Student: The target is the flagellar protein FliT from Piscirickettsiaceae: MSNKAVKTYMSSIAKDQLILLSHSKNMLLLAQQHKFAELEVLQKQWQPLLEKMLNRYGEQLNIVRAVLLEDAQQMERVLLASQAELGQHFLQSVKANKSVRKYVEP
The starting binder is a nanobody: QVQLQESGGGLVQPGGSLRLSCAASGRINSSSLYSWFRQAPGKEREFVATAVNDDSFTFYADSVQGRFTVSRDNAKNTVYLQMNSLKPEDTAVYYCAIGGVPYYRLVPDYWGQGTQVTVSS
How does it sit?

Tutor: Every structure and outcome here is computed, not measured. The binder lies along a target helix. Its framework F47 and CDR2 residues T50 and F59 gather around target L18, while CDR3's Y103 and Y104 cover target I19. Binder D62 forms a backbone hydrogen bond with Y9 in a target loop.

Student: Binder L33, in CDR1, rests on target S22, and F59 on target Q17, L18 and L21. What is the net effect of L33K+F59S?

Tutor: A large predicted loss in binding, with no reliable placement. Serine probably uncovers the target's leucines, though the lysine could also be responsible.

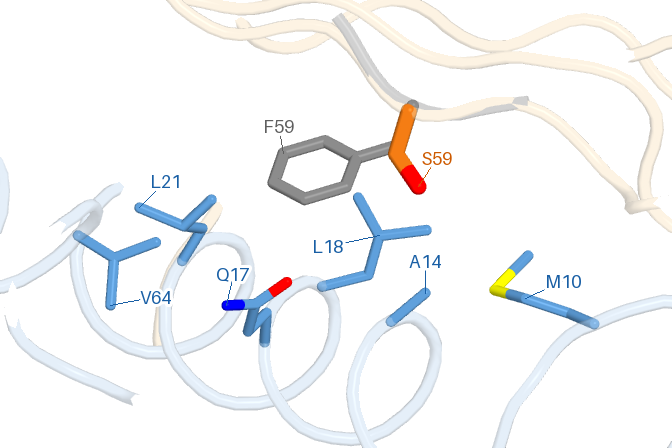
F59S on the template's pose, with the old side chain gray, the new one orange and target residues, including Q17, L18 and L21, blue. The close-ups each come from a single predicted structure, whose polar contacts are dashed; the text goes by what most predictions agree on, which may be fewer bonds.

Student: Binder S31 grazes target K25 and L28, and N53 hydrogen-bonds to that lysine. What verdict would you give S31L+N53L?

Tutor: Unfavourable; predicted binding drops sharply, and the pose is uncertain. A leucine side chain cannot keep that hydrogen bond, which may matter.

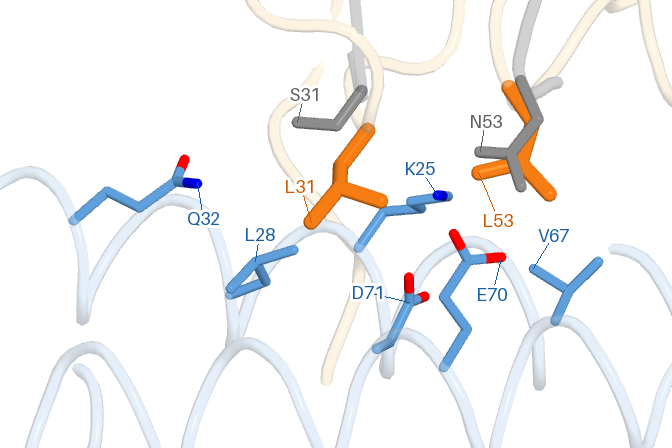
S31L+N53L on the template's pose, near target K25, L28 and E70.

Student: Binder N29 brushes target L29 and Q32, and G99 brushes target N26. Is binding better after N29K+G99A?

Tutor: It's predicted to be far worse, without a dependable pose. Such light contacts explain little; perhaps CDR3 needs glycine's backbone freedom.

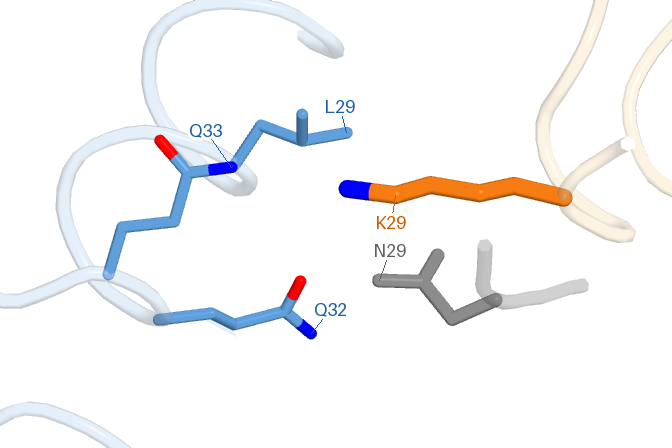
N29K beside target L29, Q32 and Q33.

Student: Binder T50 meets target L18, and G99 lies by target N26. Will the target be bound less tightly after T50V+G99P?

Tutor: Yes, much less tightly in the prediction, and the new contacts are unclear. Valine removes a hydroxyl and proline restricts the backbone; either could upset the fit.

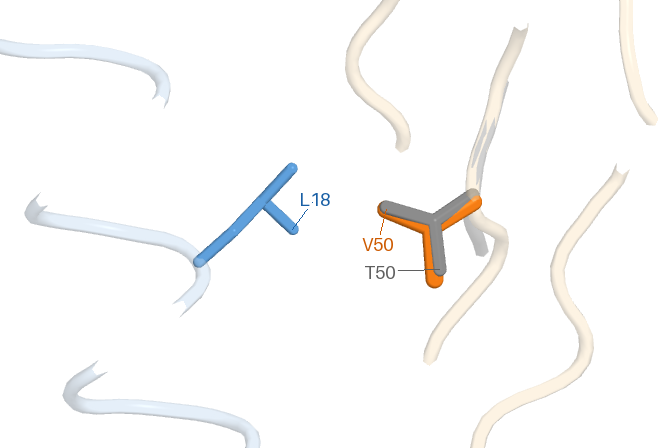
T50V on the template's pose, beside target L18.

Student: Binder N53 bonds to target K25, while Y103 lies against target V6, K15 and I19. Does N53K+Y103K bind more tightly than the template?

Tutor: No; modelled binding is far weaker, with no settled placement. Both new lysines could be repelled by the target's own.

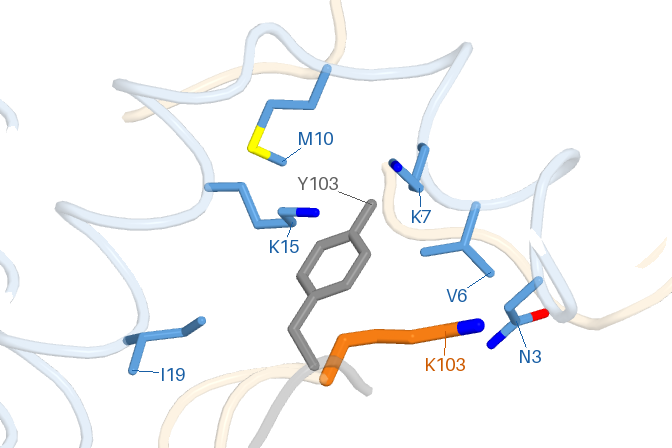
Y103K on the template's pose, near target V6, K15 and I19.

Student: Binder L33 contacts target S22, and Y104 target I19. Is L33T+Y104R a gain-of-affinity change?

Tutor: No, predicted affinity is about unchanged, so the template stays. T33 skims target K25, and binder N53 now nestles against that lysine. R104 still meets target I19, suggesting that arginine's hydrocarbon stem can stand in for the ring.

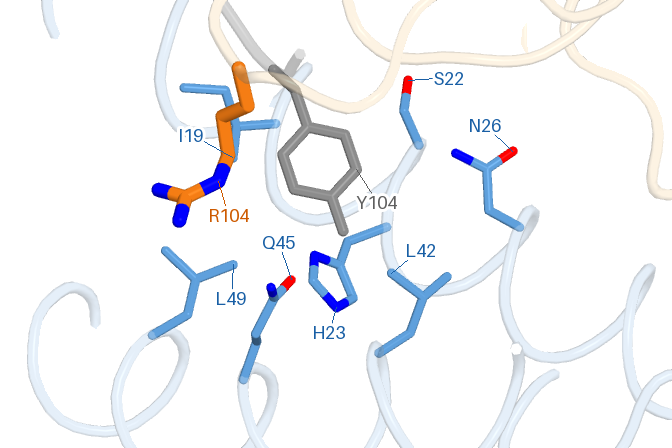
Y104R near target I19, S22 and H23.

Student: Binder S31 lightly meets target K25 and L28, and F57 leans on target I63 and V67. What is the net effect of S31D+F57Y?

Tutor: A large loss in computed binding, leaving the pose unresolved. Tyrosine's hydroxyl may suit that hydrophobic patch poorly, but the aspartate cannot be excluded.

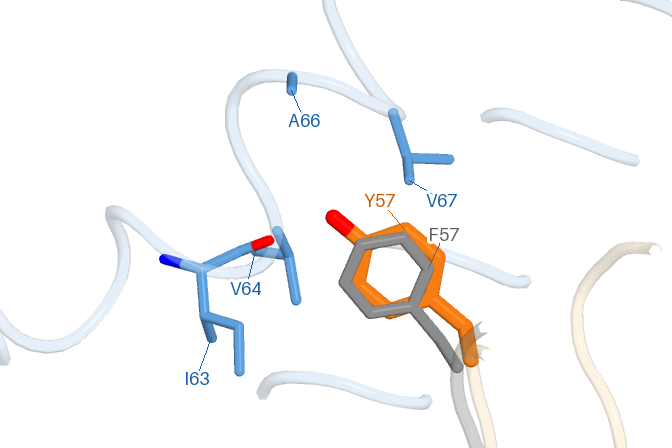
F57Y on the template's pose, near target I63, V64 and V67.

Student: N53W+Y103G replaces the binder's hydrogen-bond partner for target K25 and its ring over target V6, K15 and I19. Your verdict?

Tutor: Unfavourable; expected binding falls steeply, and no placement is convincing. Tryptophan may crowd a polar site, while glycine removes the ring's packing.

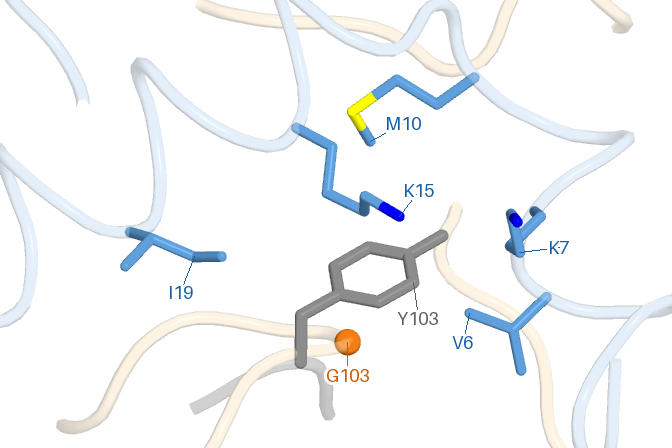
Y103G on the template's pose, near target V6, K15 and I19.

Student: G99A+Y103F alters that same ring and the binder's glycine near target N26. Is binding better, or not?

Tutor: Not. It's predicted to be much worse, with uncertain contacts. Both variants containing G99A fare badly, casting suspicion on the added methyl, though neither isolates it.

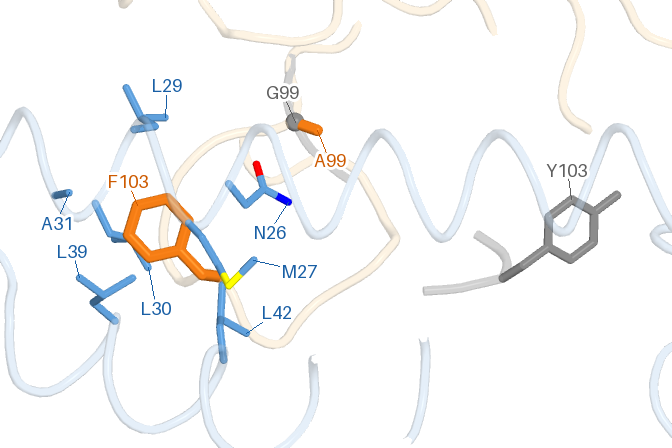
G99A+Y103F on the template's pose, with target N26, L29 and L42.

Student: Binder F59 covers target Q17, L18 and L21, and G99 just reaches target N26. Will the target be held less tightly after F59L+G99D?

Tutor: Yes, less tightly as modelled, with no trustworthy pose. Leucine may cover the helix less fully, and aspartate adds bulk and charge where there was no side chain.

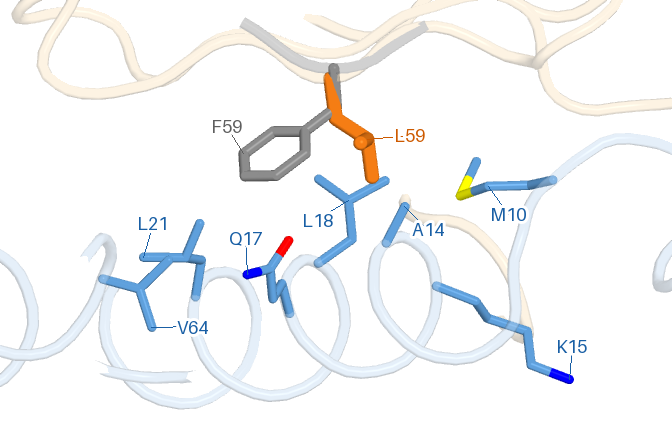
F59L on the template's pose, near target Q17, L18 and L21.

Student: Binder T50 touches target L18, and Y103 target V6, K15 and I19. Does T50L+Y103L bind more tightly than the template?

Tutor: No; predicted binding is weaker and the placement doubtful. Leucines seem chemically suited to these largely hydrophobic partners, so shape or the lost hydroxyls may matter.

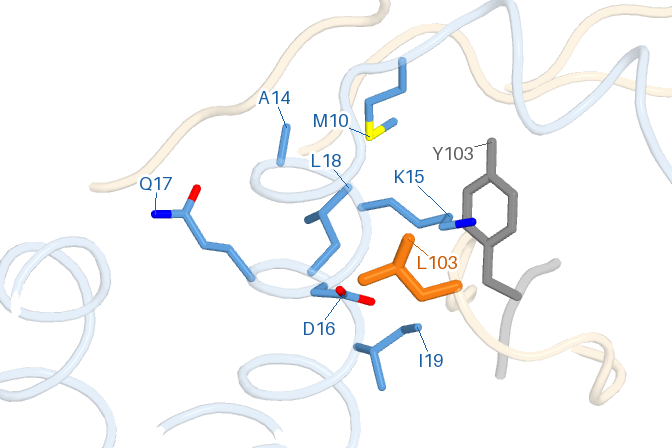
Y103L on the template's pose, near target K15, L18 and I19.

Student: Binder S32 has no lasting target contact, and V101 sits against target S22. Is S32P+V101S a gain-of-affinity change?

Tutor: Yes, predicted affinity improves, and this becomes the template. S101 only grazes target S22, but binder L33 gains target K25, and binder P102 and Y103 gain target L18. Binder D62 loses its packing with target M10. Proline may steady CDR1, or the smaller serine may let CDR3 settle.

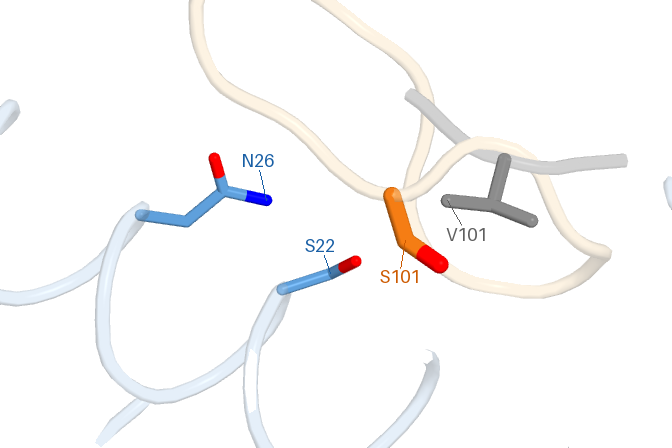
V101S beside target S22 and N26.

Student: In this template, S30 brushes target Q74, and F57 covers target I63, V64 and V67. What is the net effect of S30G+F57L?

Tutor: A net gain in predicted binding, so both replacements carry forward. G30 skims target Q32, and L57 fits against target L21 and I63. Binder D62 regains target M10, while binder Y103 and Y110 lose their packing with target L18 and L29, respectively. Leucine may fit between the helices better, or glycine may relax CDR1.

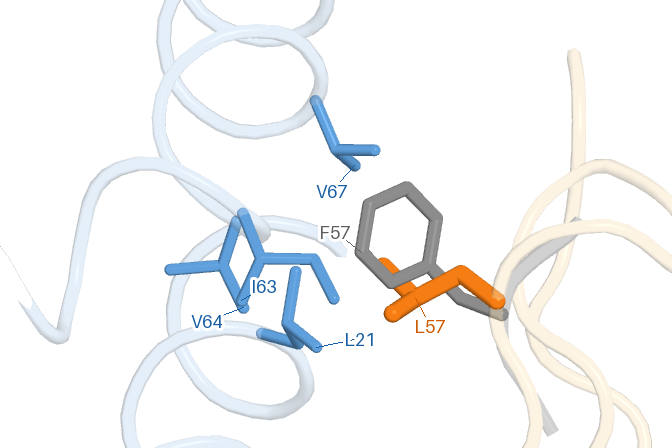
F57L among target L21, I63, V64 and V67.

Student: Binder Y104 now only grazes target S22, H23 and N26, and D109 has no consistent partner. What verdict for Y104F+D109Y?

Tutor: Neutral; computed binding is about flat, and the template stays. The pose shifts, with F104 on target I19 and Y109 on target N26, L29 and L30. Binder R27 gains a backbone hydrogen bond to target Q33 and Y103 regains target L18, while D62 loses target M10. Added contacts need not bring a predicted gain.

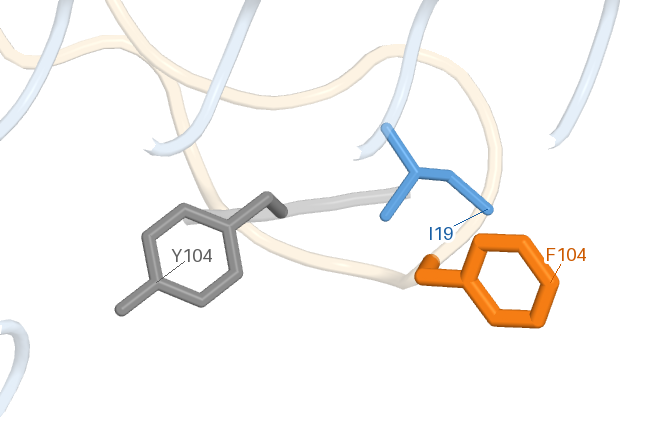
Y104F beside target I19, with the old binder laid onto the new pose.

Student: Binder P102 rests on target T8 and L18, and Y104 lightly meets target S22, H23 and N26. Is binding better after P102N+Y104G?

Tutor: Not better; it's predicted to be about unchanged, and neither replacement is kept. N102 has no stable contact, and G104 just reaches target I19. The binder shifts, gaining contacts with target V6 and Q45 and a backbone hydrogen bond to target S22. These may offset lost packing with target K25 and Y9 and a lost hydrogen bond to target E70.

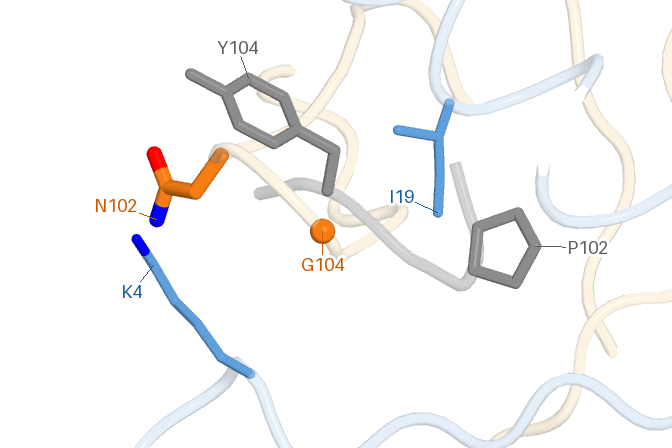
P102N+Y104G with target K4 and I19, the old binder laid onto the new pose.

Student: Binder L33 contacts target S22 and K25, and L57 target L21 and I63. Will the target be bound less tightly after L33Y+L57F?

Tutor: Yes, far less tightly in the prediction. Both positions keep their partners; Y33 adds a hydrogen bond to target N26, and F57 adds target V64 and V67. However, binder P102 loses target L18. The larger rings may disturb the fit, but the contacts don't explain so large a drop.

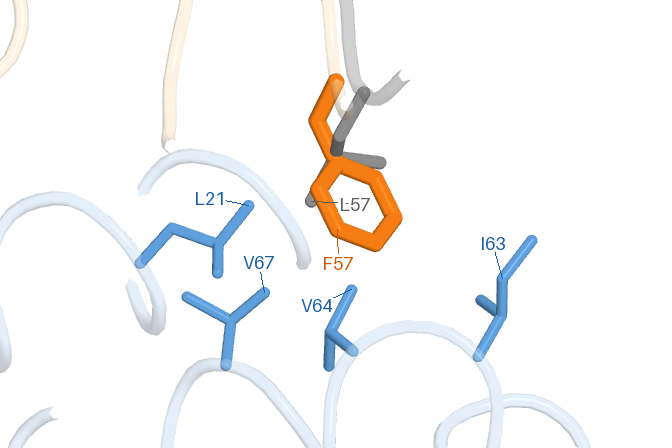
L57F among target L21, I63, V64 and V67.

Student: Binder S31 now makes a backbone hydrogen bond to target K25, and R105 brushes target N3. Does S31L+R105D bind more tightly than the template?

Tutor: Yes, it is predicted to bind more tightly and becomes the template. L31 keeps the backbone bond, and D105 grazes target V6. The pose shifts, and binder N29, D62 and Y103 lose packing with target Q32, Y9 and K15, respectively. Aspartate may suit the target's lysine-bearing N-terminal stretch, but it shows no salt bridge, and neither replacement is isolated.

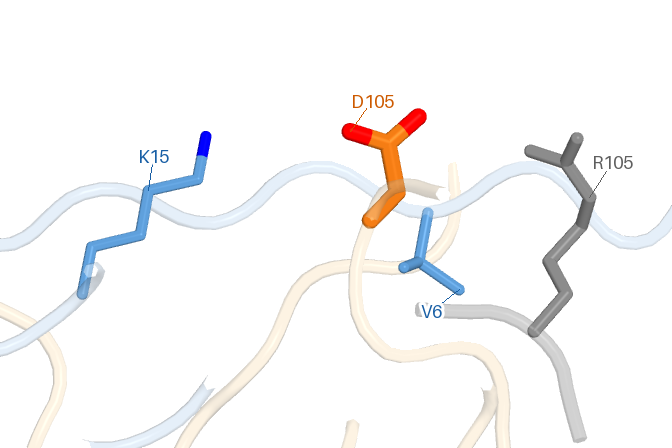
R105D with target V6 and K15, the old binder laid onto the new pose.

Student: Which design is best overall?

Tutor: The one carrying S30G+S31L+S32P+F57L+V101S+R105D: QVQLQESGGGLVQPGGSLRLSCAASGRINGLPLYSWFRQAPGKEREFVATAVNDDSLTFYADSVQGRFTVSRDNAKNTVYLQMNSLKPEDTAVYYCAIGGSPYYDLVPDYWGQGTQVTVSS
It is predicted to bind far better than the start, with a confidently modelled interface.

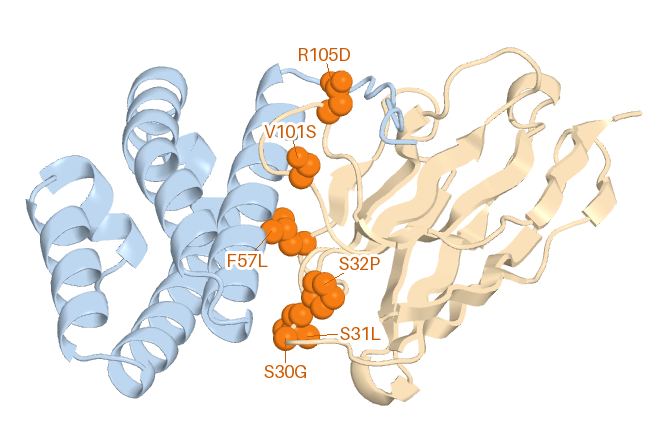
The whole final complex, with the target pale blue, the binder pale orange and side chains that differ from the start as orange spheres.

Student: What does this target want from a binder?

Tutor: The predictions favor hydrophobic cover for its helices. Binder F47, T50, F59 and L106 surround target L18, while V52 meets target L21 and V67, and L57 meets target V64. Polar contacts border that patch: binder N53 hydrogen-bonds to target K25 and E70, and the backbones of L31 and G100 bond to the target's main contact helix. On the target's loop, K7 forms backbone bonds with binder R45 and F47 and a salt bridge with binder E44, while Y9 pairs with binder D62.

In the binder, the predictions favor keeping threonine at 50, asparagine at 53, phenylalanine at 59, glycine at 99 and tyrosine at 103. They lean toward glycine, leucine and proline at 30 to 32, leucine at 57, serine at 101 and aspartate at 105, while 104 tolerates varied side chains. They discourage lysine or tyrosine at 33, a ring at 57, and new lysines facing the target's own. Because the replacements come in pairs, each single-position preference remains an inference.